Side-chain changes at a minibinder interface with a thioesterase hotdog domain

The binder covered an exposed strand edge, a neighbouring helix and nearby loops on its target, an acyl-ACP thioesterase N-terminal hotdog domain-containing protein from Flavobacteriia. All structures and binding outcomes described here were computed, and none came from experiment.

Target sequence: MFEKKIRVQQSDLDQLEHVNNVKYVDWVQDIALEHWNKKAPLEMQEKWVWVMTKHCIEYRKASFLGNTISVKTYLESSNGAMATRIVEFYNESDNKASVTSTTSWCLLDASTFKPKRIPEDVSAVFIE

Starting minibinder, 64 residues: MYELSEEEKEKAYEIYKKTRGSIKAIHKFLQEIAEKHGIKKGVVEVEFPKNDNEKVKVRIIFSN

Structure prediction before any mutation:
């Protein structure tokens, strides 16, 4: 599992003074890339590319200026070339996620851009 | 539950082609539709085509 905290800033808000729903889409992509970049060796990062094939995001509760959002992410499962990632956004001390995302990712060989079965060393990067 | 019209699905496909599969552009379009219908909560799902003959699959499901 990989996690970080985000402090909601004015630039994150929509005209209703809630965190913009599109901003969560940015944050999902950011934390997924950050997780890979921090855990995978540079040589591995050069060899493999992850491509998102599906994004499901559920908005349950708004967050506001000055809120601290705890973001948690992990791979829920993998099969063949495909992996499923969960991202959960917790506002302040709430015990239920305000927003959740499920993304499907396909592993590609960086030189050919063809799908490849996820090697054990690659999948081990996300295990903690 | 709100389901996209065929016109809205076609627009999402046009955005997919025009932006070379930008997830952000597709979600921005879907958010505009949700706001138009007063949707505050719900699920947005985008699935990218596996080949050139398939269209992007998009849906909005809301709980209000």

The binder's first strand paired with the target's edge through backbone hydrogen bonds to H55, I57 and Y59, while its second helix lay against target N21, V22, V25 and D26. Each mutant was built from and compared with the current lead, initially the starting design. All mutations were in the binder.

1. E45->H replaced a strand glutamate that packed against target K54 and C56 and formed a salt bridge with the lysine. The predicted effect was neutral, and the mutation was not kept. Histidine touched only K54, suggesting that the salt bridge contributed little.

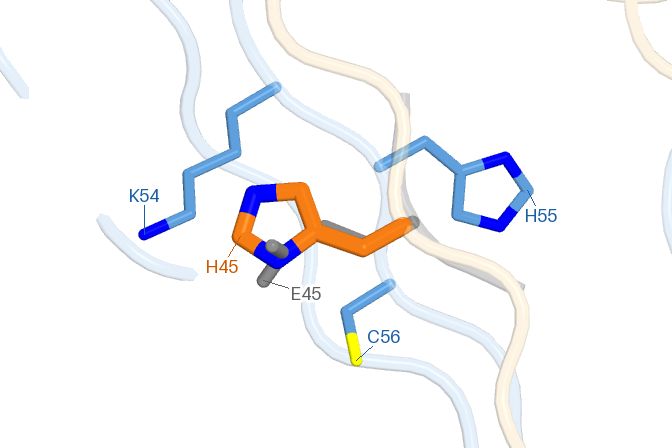
E45->H beside target K54, H55 and C56, with the old side chain gray, the new one orange and target residues blue. These views use one predicted model apiece and draw its polar contacts as dashes; only those that persist from model to model count as bonds in the text.

2. E45->R reversed the charge facing target K54. Predicted binding was about the same, so glutamate stayed. Arginine lay against C56 alone, implying that this position tolerated either charge.

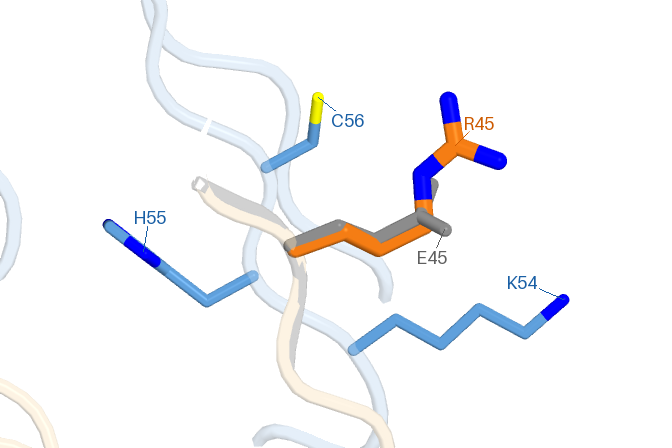
E45->R with target K54, H55 and C56.

3. K41->M + G42->S + E45->L + E47->R altered the first strand and preceding loop, which contacted target R60, Y59, C56 and K54. The model registered no real change, and the current lead stood. S42 preserved the backbone bond to Y59 and L45 the packing, while M41 left R60 and R47 brought like charge near K54. Backbone pairing may have mattered more than these side chains.

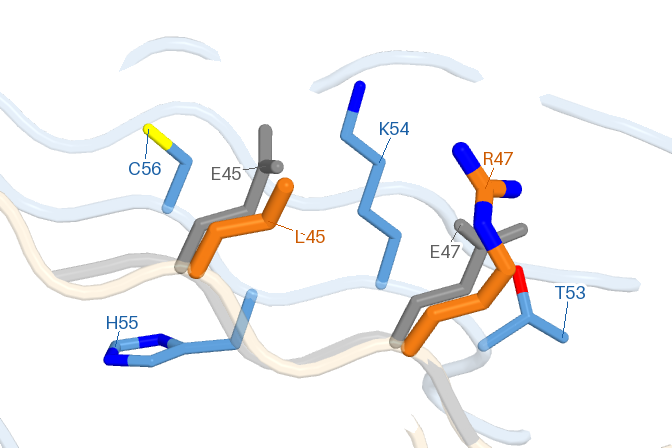
E45->L and E47->R along target residues T53 to C56.

4. I23->L changed a helix residue resting on target V25 and H55. This mutant was a far better predicted binder and became the current lead. Leucine retained both contacts and also reached target Q29 and M52. It branches farther from the backbone than isoleucine, which probably let it fill this largely nonpolar patch between helix and strand.

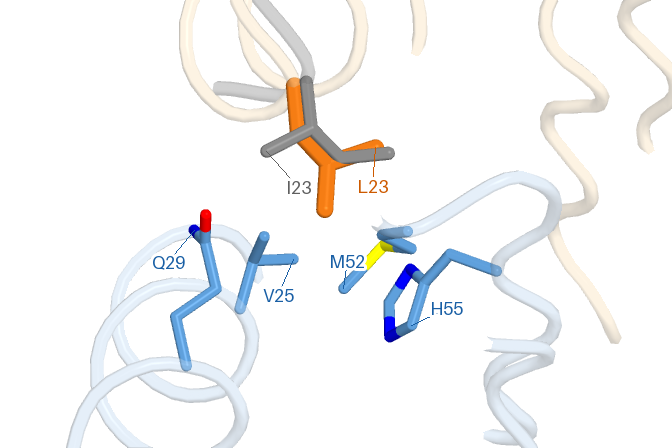
I23->L among target V25, Q29, M52 and H55.

5. H27->N + K41->Q + G42->M + V46->H replaced a histidine that packed against target V25 and hydrogen-bonded to H55, a lysine touching R60, and residues backbone-paired with Y59 and H55. The predicted effect was strongly negative, and the mutant was discarded. It could not be placed reliably on the target. Shortening H27 or putting a bulky polar group at 46 might have been responsible, but neither was tested alone.

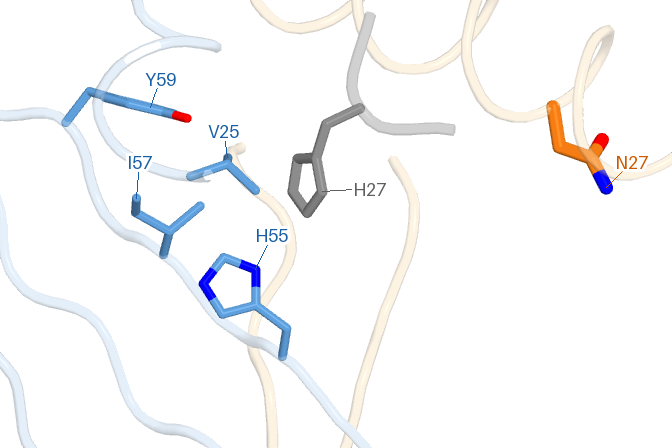
H27->N, laid onto the earlier design's pose, with target V25, H55, I57 and Y59.

6. E8->D + L23->I + Q31->F changed a first-helix residue outside the interface, the leucine in the nonpolar patch, and a glutamine that packed against target N21 and V22 and hydrogen-bonded to N21. The mutant was less likely to bind, by the model, and was dropped. I23 lost Q29 and M52, while F31 gained V25 and Y59 but gave up the hydrogen bond. Either loss could have outweighed the added packing.

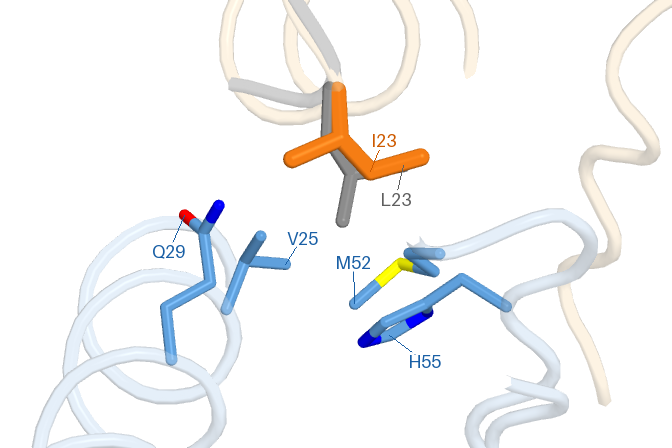
L23->I with target V25, Q29, M52 and H55.

7. K41->R + G42->K altered the loop lysine lying against target R60 and the glycine paired with Y59. The result was a poorer predicted binder, which was not retained. K42 kept the backbone bond and touched E58, but R41 left R60, and binder Q31 lost its packing against N21. The larger residues may have unsettled the entry to the strand.

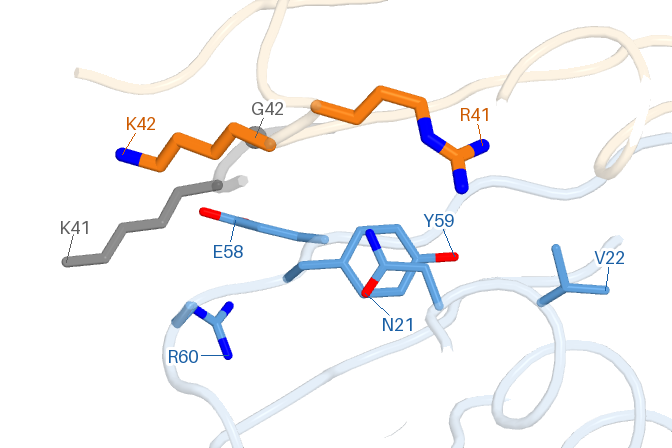
G42->K and K41->R near target N21, V22, E58, Y59 and R60.

8. Q31->M + E47->Y exchanged the hydrogen-bond partner of target N21 and a strand residue touching K54. Modelled binding became much less likely, and neither mutation was kept. Y47 hydrogen-bonded to K54, whereas M31 packed against N21 and Y59 without a polar bond. Binder H27 also lost its bond to H55, and L23 its contact with Q29, suggesting a disturbance along the helix.

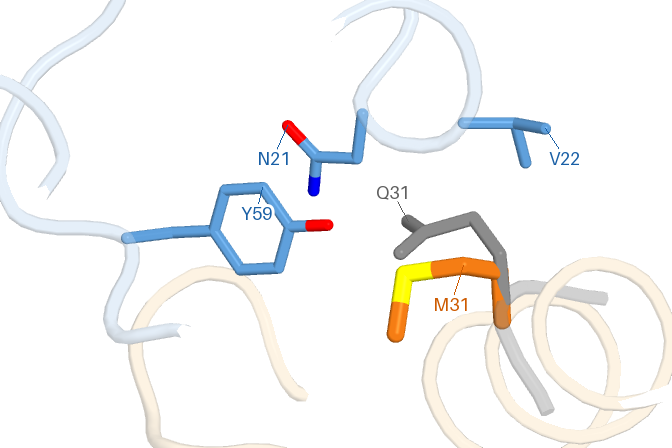
Q31->M beside target N21, V22 and Y59.

9. L23->K + E35->I + E47->N replaced the leucine in the nonpolar patch, a helix glutamate close to the like charge of target D14, and a neighbour of K54. The predicted effect was sharply negative, leaving the current lead in place. K23 retained only M52, I35 made no stable contact, and N47 still touched K54. Placing a charge in the nonpolar patch was the likeliest cost.

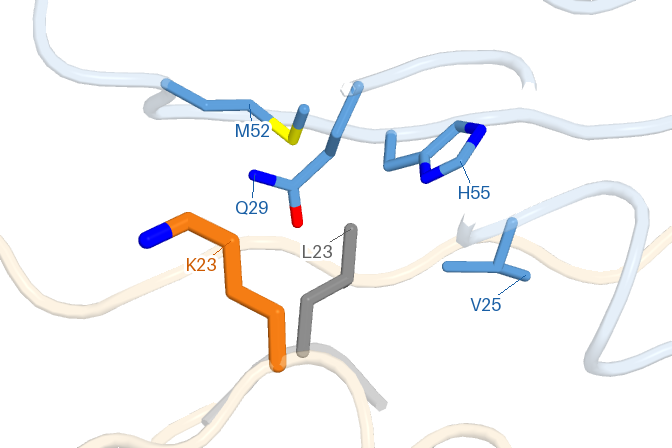
L23->K among target V25, Q29, M52 and H55.

10. K24->H + V43->I changed a helix lysine that packed against target V22 and salt-bridged to D26, and a strand valine touching E58. By the model, this mutant was far more likely to bind, and it became the current lead. H24 kept the packing and hydrogen-bonded to D26, while I43 remained on E58. A less flexible ring or a larger strand residue may have fitted more closely, but their contributions were not separated.

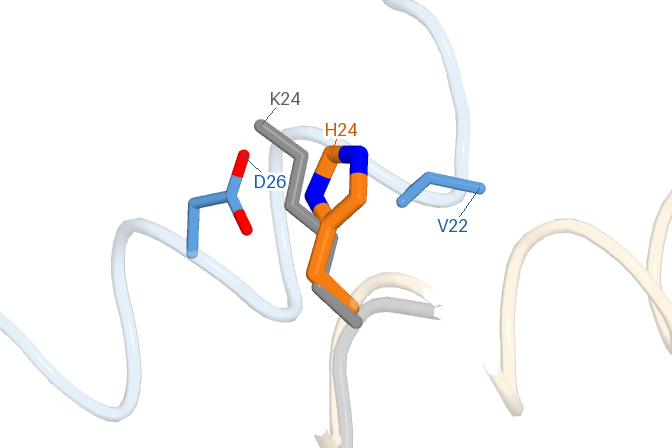
K24->H facing target V22 and D26.

11. L23->I + H24->K + Q31->D altered the helix at its contacts with the nonpolar patch, target D26 and target N21, respectively. A much poorer predicted binder resulted and was set aside. I23 again lost Q29 and M52, K24 restored the salt bridge, and D31 held the bond to N21 without packing. Undoing two previously adopted mutations plausibly explained the decline, leaving the aspartate's effect unclear.

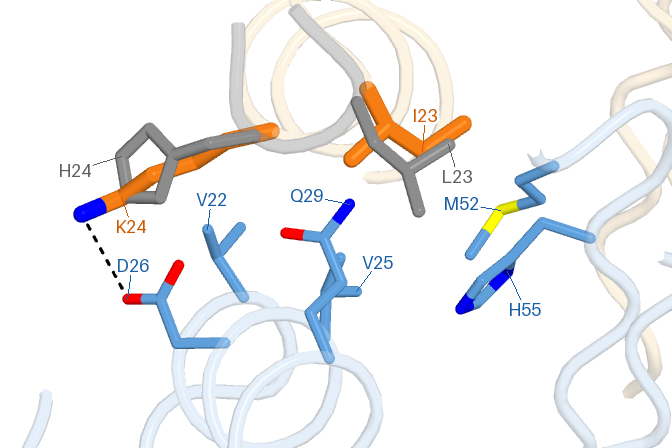
L23->I and H24->K with target V22, V25, D26, Q29, M52 and H55.

12. K28->E + Q31->D + A34->M replaced a lysine that by then only grazed target V22, the glutamine bonded to N21, and an alanine with no stable contact. The predicted effect was positive, and all three were carried forward. D31 kept both the hydrogen bond and the packing, while E28 brushed V22 and M34 brushed Y59. Binder H27 gained packing against H55, and V44 against Y59, so the combination may have seated the binder more snugly.

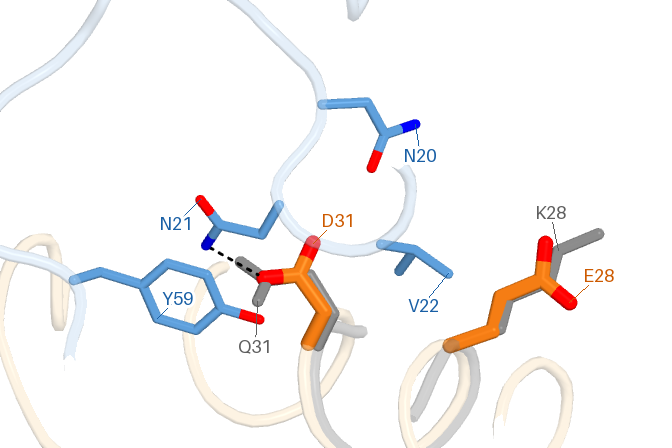
Q31->D and K28->E near target N20, N21, V22 and Y59.

13. L4->F + F29->Y + E35->K + F62->P changed the glutamate near target D14 and three residues outside the interface. This better predicted binder became the current lead. K35 formed a salt bridge with D14, and the others still made no lasting target contact. Turning repulsion into attraction was the simplest explanation, although that mutation was not isolated.

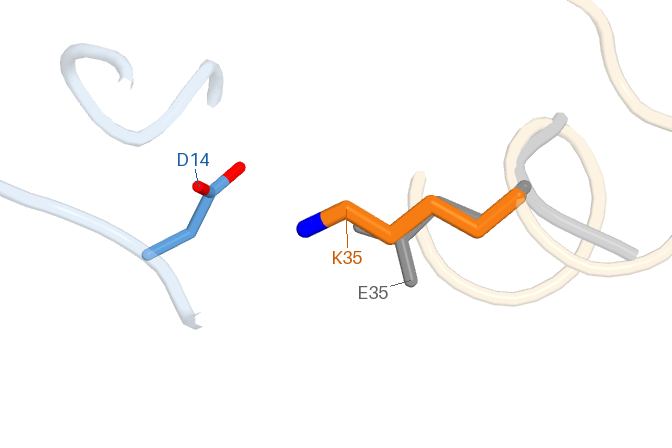
E35->K opposite target D14.

14. V44->I + F48->P altered a valine that paired with target I57 and touched Y59, and a loop phenylalanine that lay against M52 and T53 and backbone-bonded to T53. The predicted effect was negative, so both were rejected. I44 preserved its contacts, but P48 lost M52 and the backbone bond. Proline has no amide hydrogen to donate, which probably shortened the strand pairing.

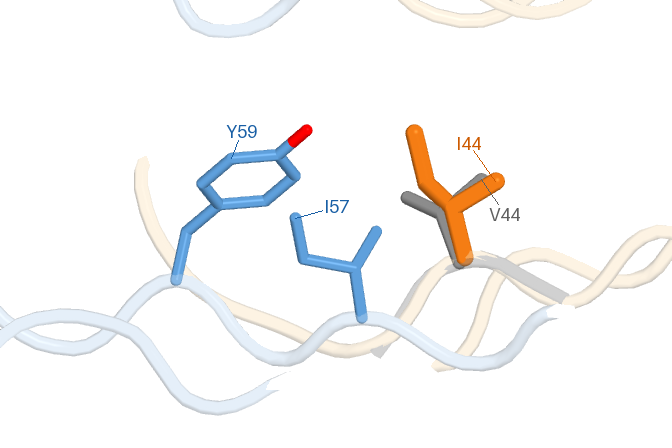
V44->I beside target I57 and Y59.

15. D31->E + K40->R lengthened the partner of target N21 and replaced a loop lysine that skimmed Y59. The mutant was about as likely to bind, by the model, and was not adopted. E31 matched the aspartate's contacts, and R40 reached target L16 without evident benefit.

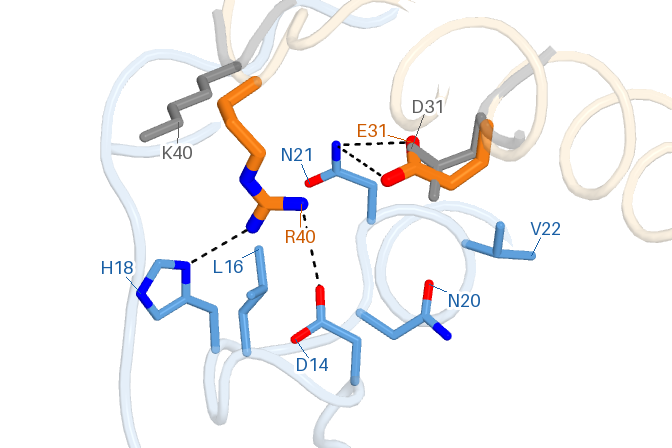
D31->E and K40->R near target D14, L16, N21 and V22.

16. H24->S + D31->E changed the histidine contacting target V22 and D26 and the aspartate bonded to N21. Predicted binding held level, and the current lead remained. E31 kept the N21 bond, while S24 gave up packing but hydrogen-bonded to both D26 and Q29. Binder E28 gained packing against V22 as H27 lost it against H55, so gains and losses may have cancelled.

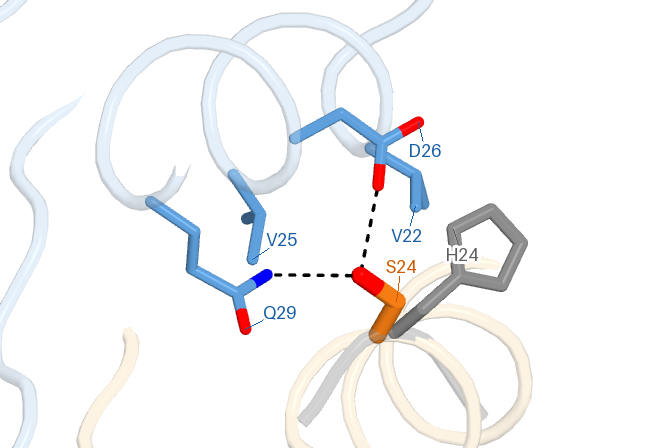
H24->S with target V22, V25, D26 and Q29.

The best design overall was mutant 13, a far better predicted binder than the start, with a confidently modelled interface. It carried L4->F + I23->L + K24->H + K28->E + F29->Y + Q31->D + A34->M + E35->K + V43->I + F62->P.

Final sequence: MYEFSEEEKEKAYEIYKKTRGSLHAIHEYLDEIMKKHGIKKGIVEVEFPKNDNEKVKVRIIPSN

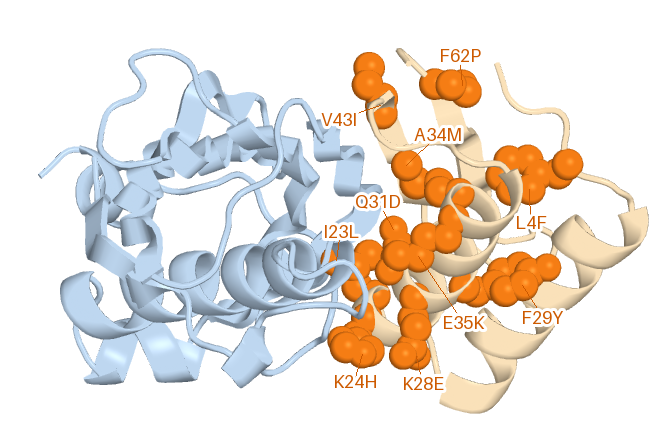
The final complex, with the target pale blue, the binder pale orange and side chains that differ from the start as orange spheres.

On the binder's helix, the predictions most clearly favored leucine at 23, spanning target V25, Q29, M52 and H55. Evidence from combined mutations supported histidine or serine at 24 to hydrogen-bond with D26, a retained histidine at 27 for H55, a polar partner for N21 at 31, such as aspartate or glutamate, and lysine at 35 opposite D14. Along the target's edge, the predictions favored intact backbone pairing through binder positions 42, 44, 46 and 48, with isoleucine at 43 and phenylalanine at 48, while position 45 accepted varied side chains. They argued against isoleucine at 23 and, less directly, against lysine there, nonpolar residues at 31, arginine at 41 together with lysine at 42, and proline at 48.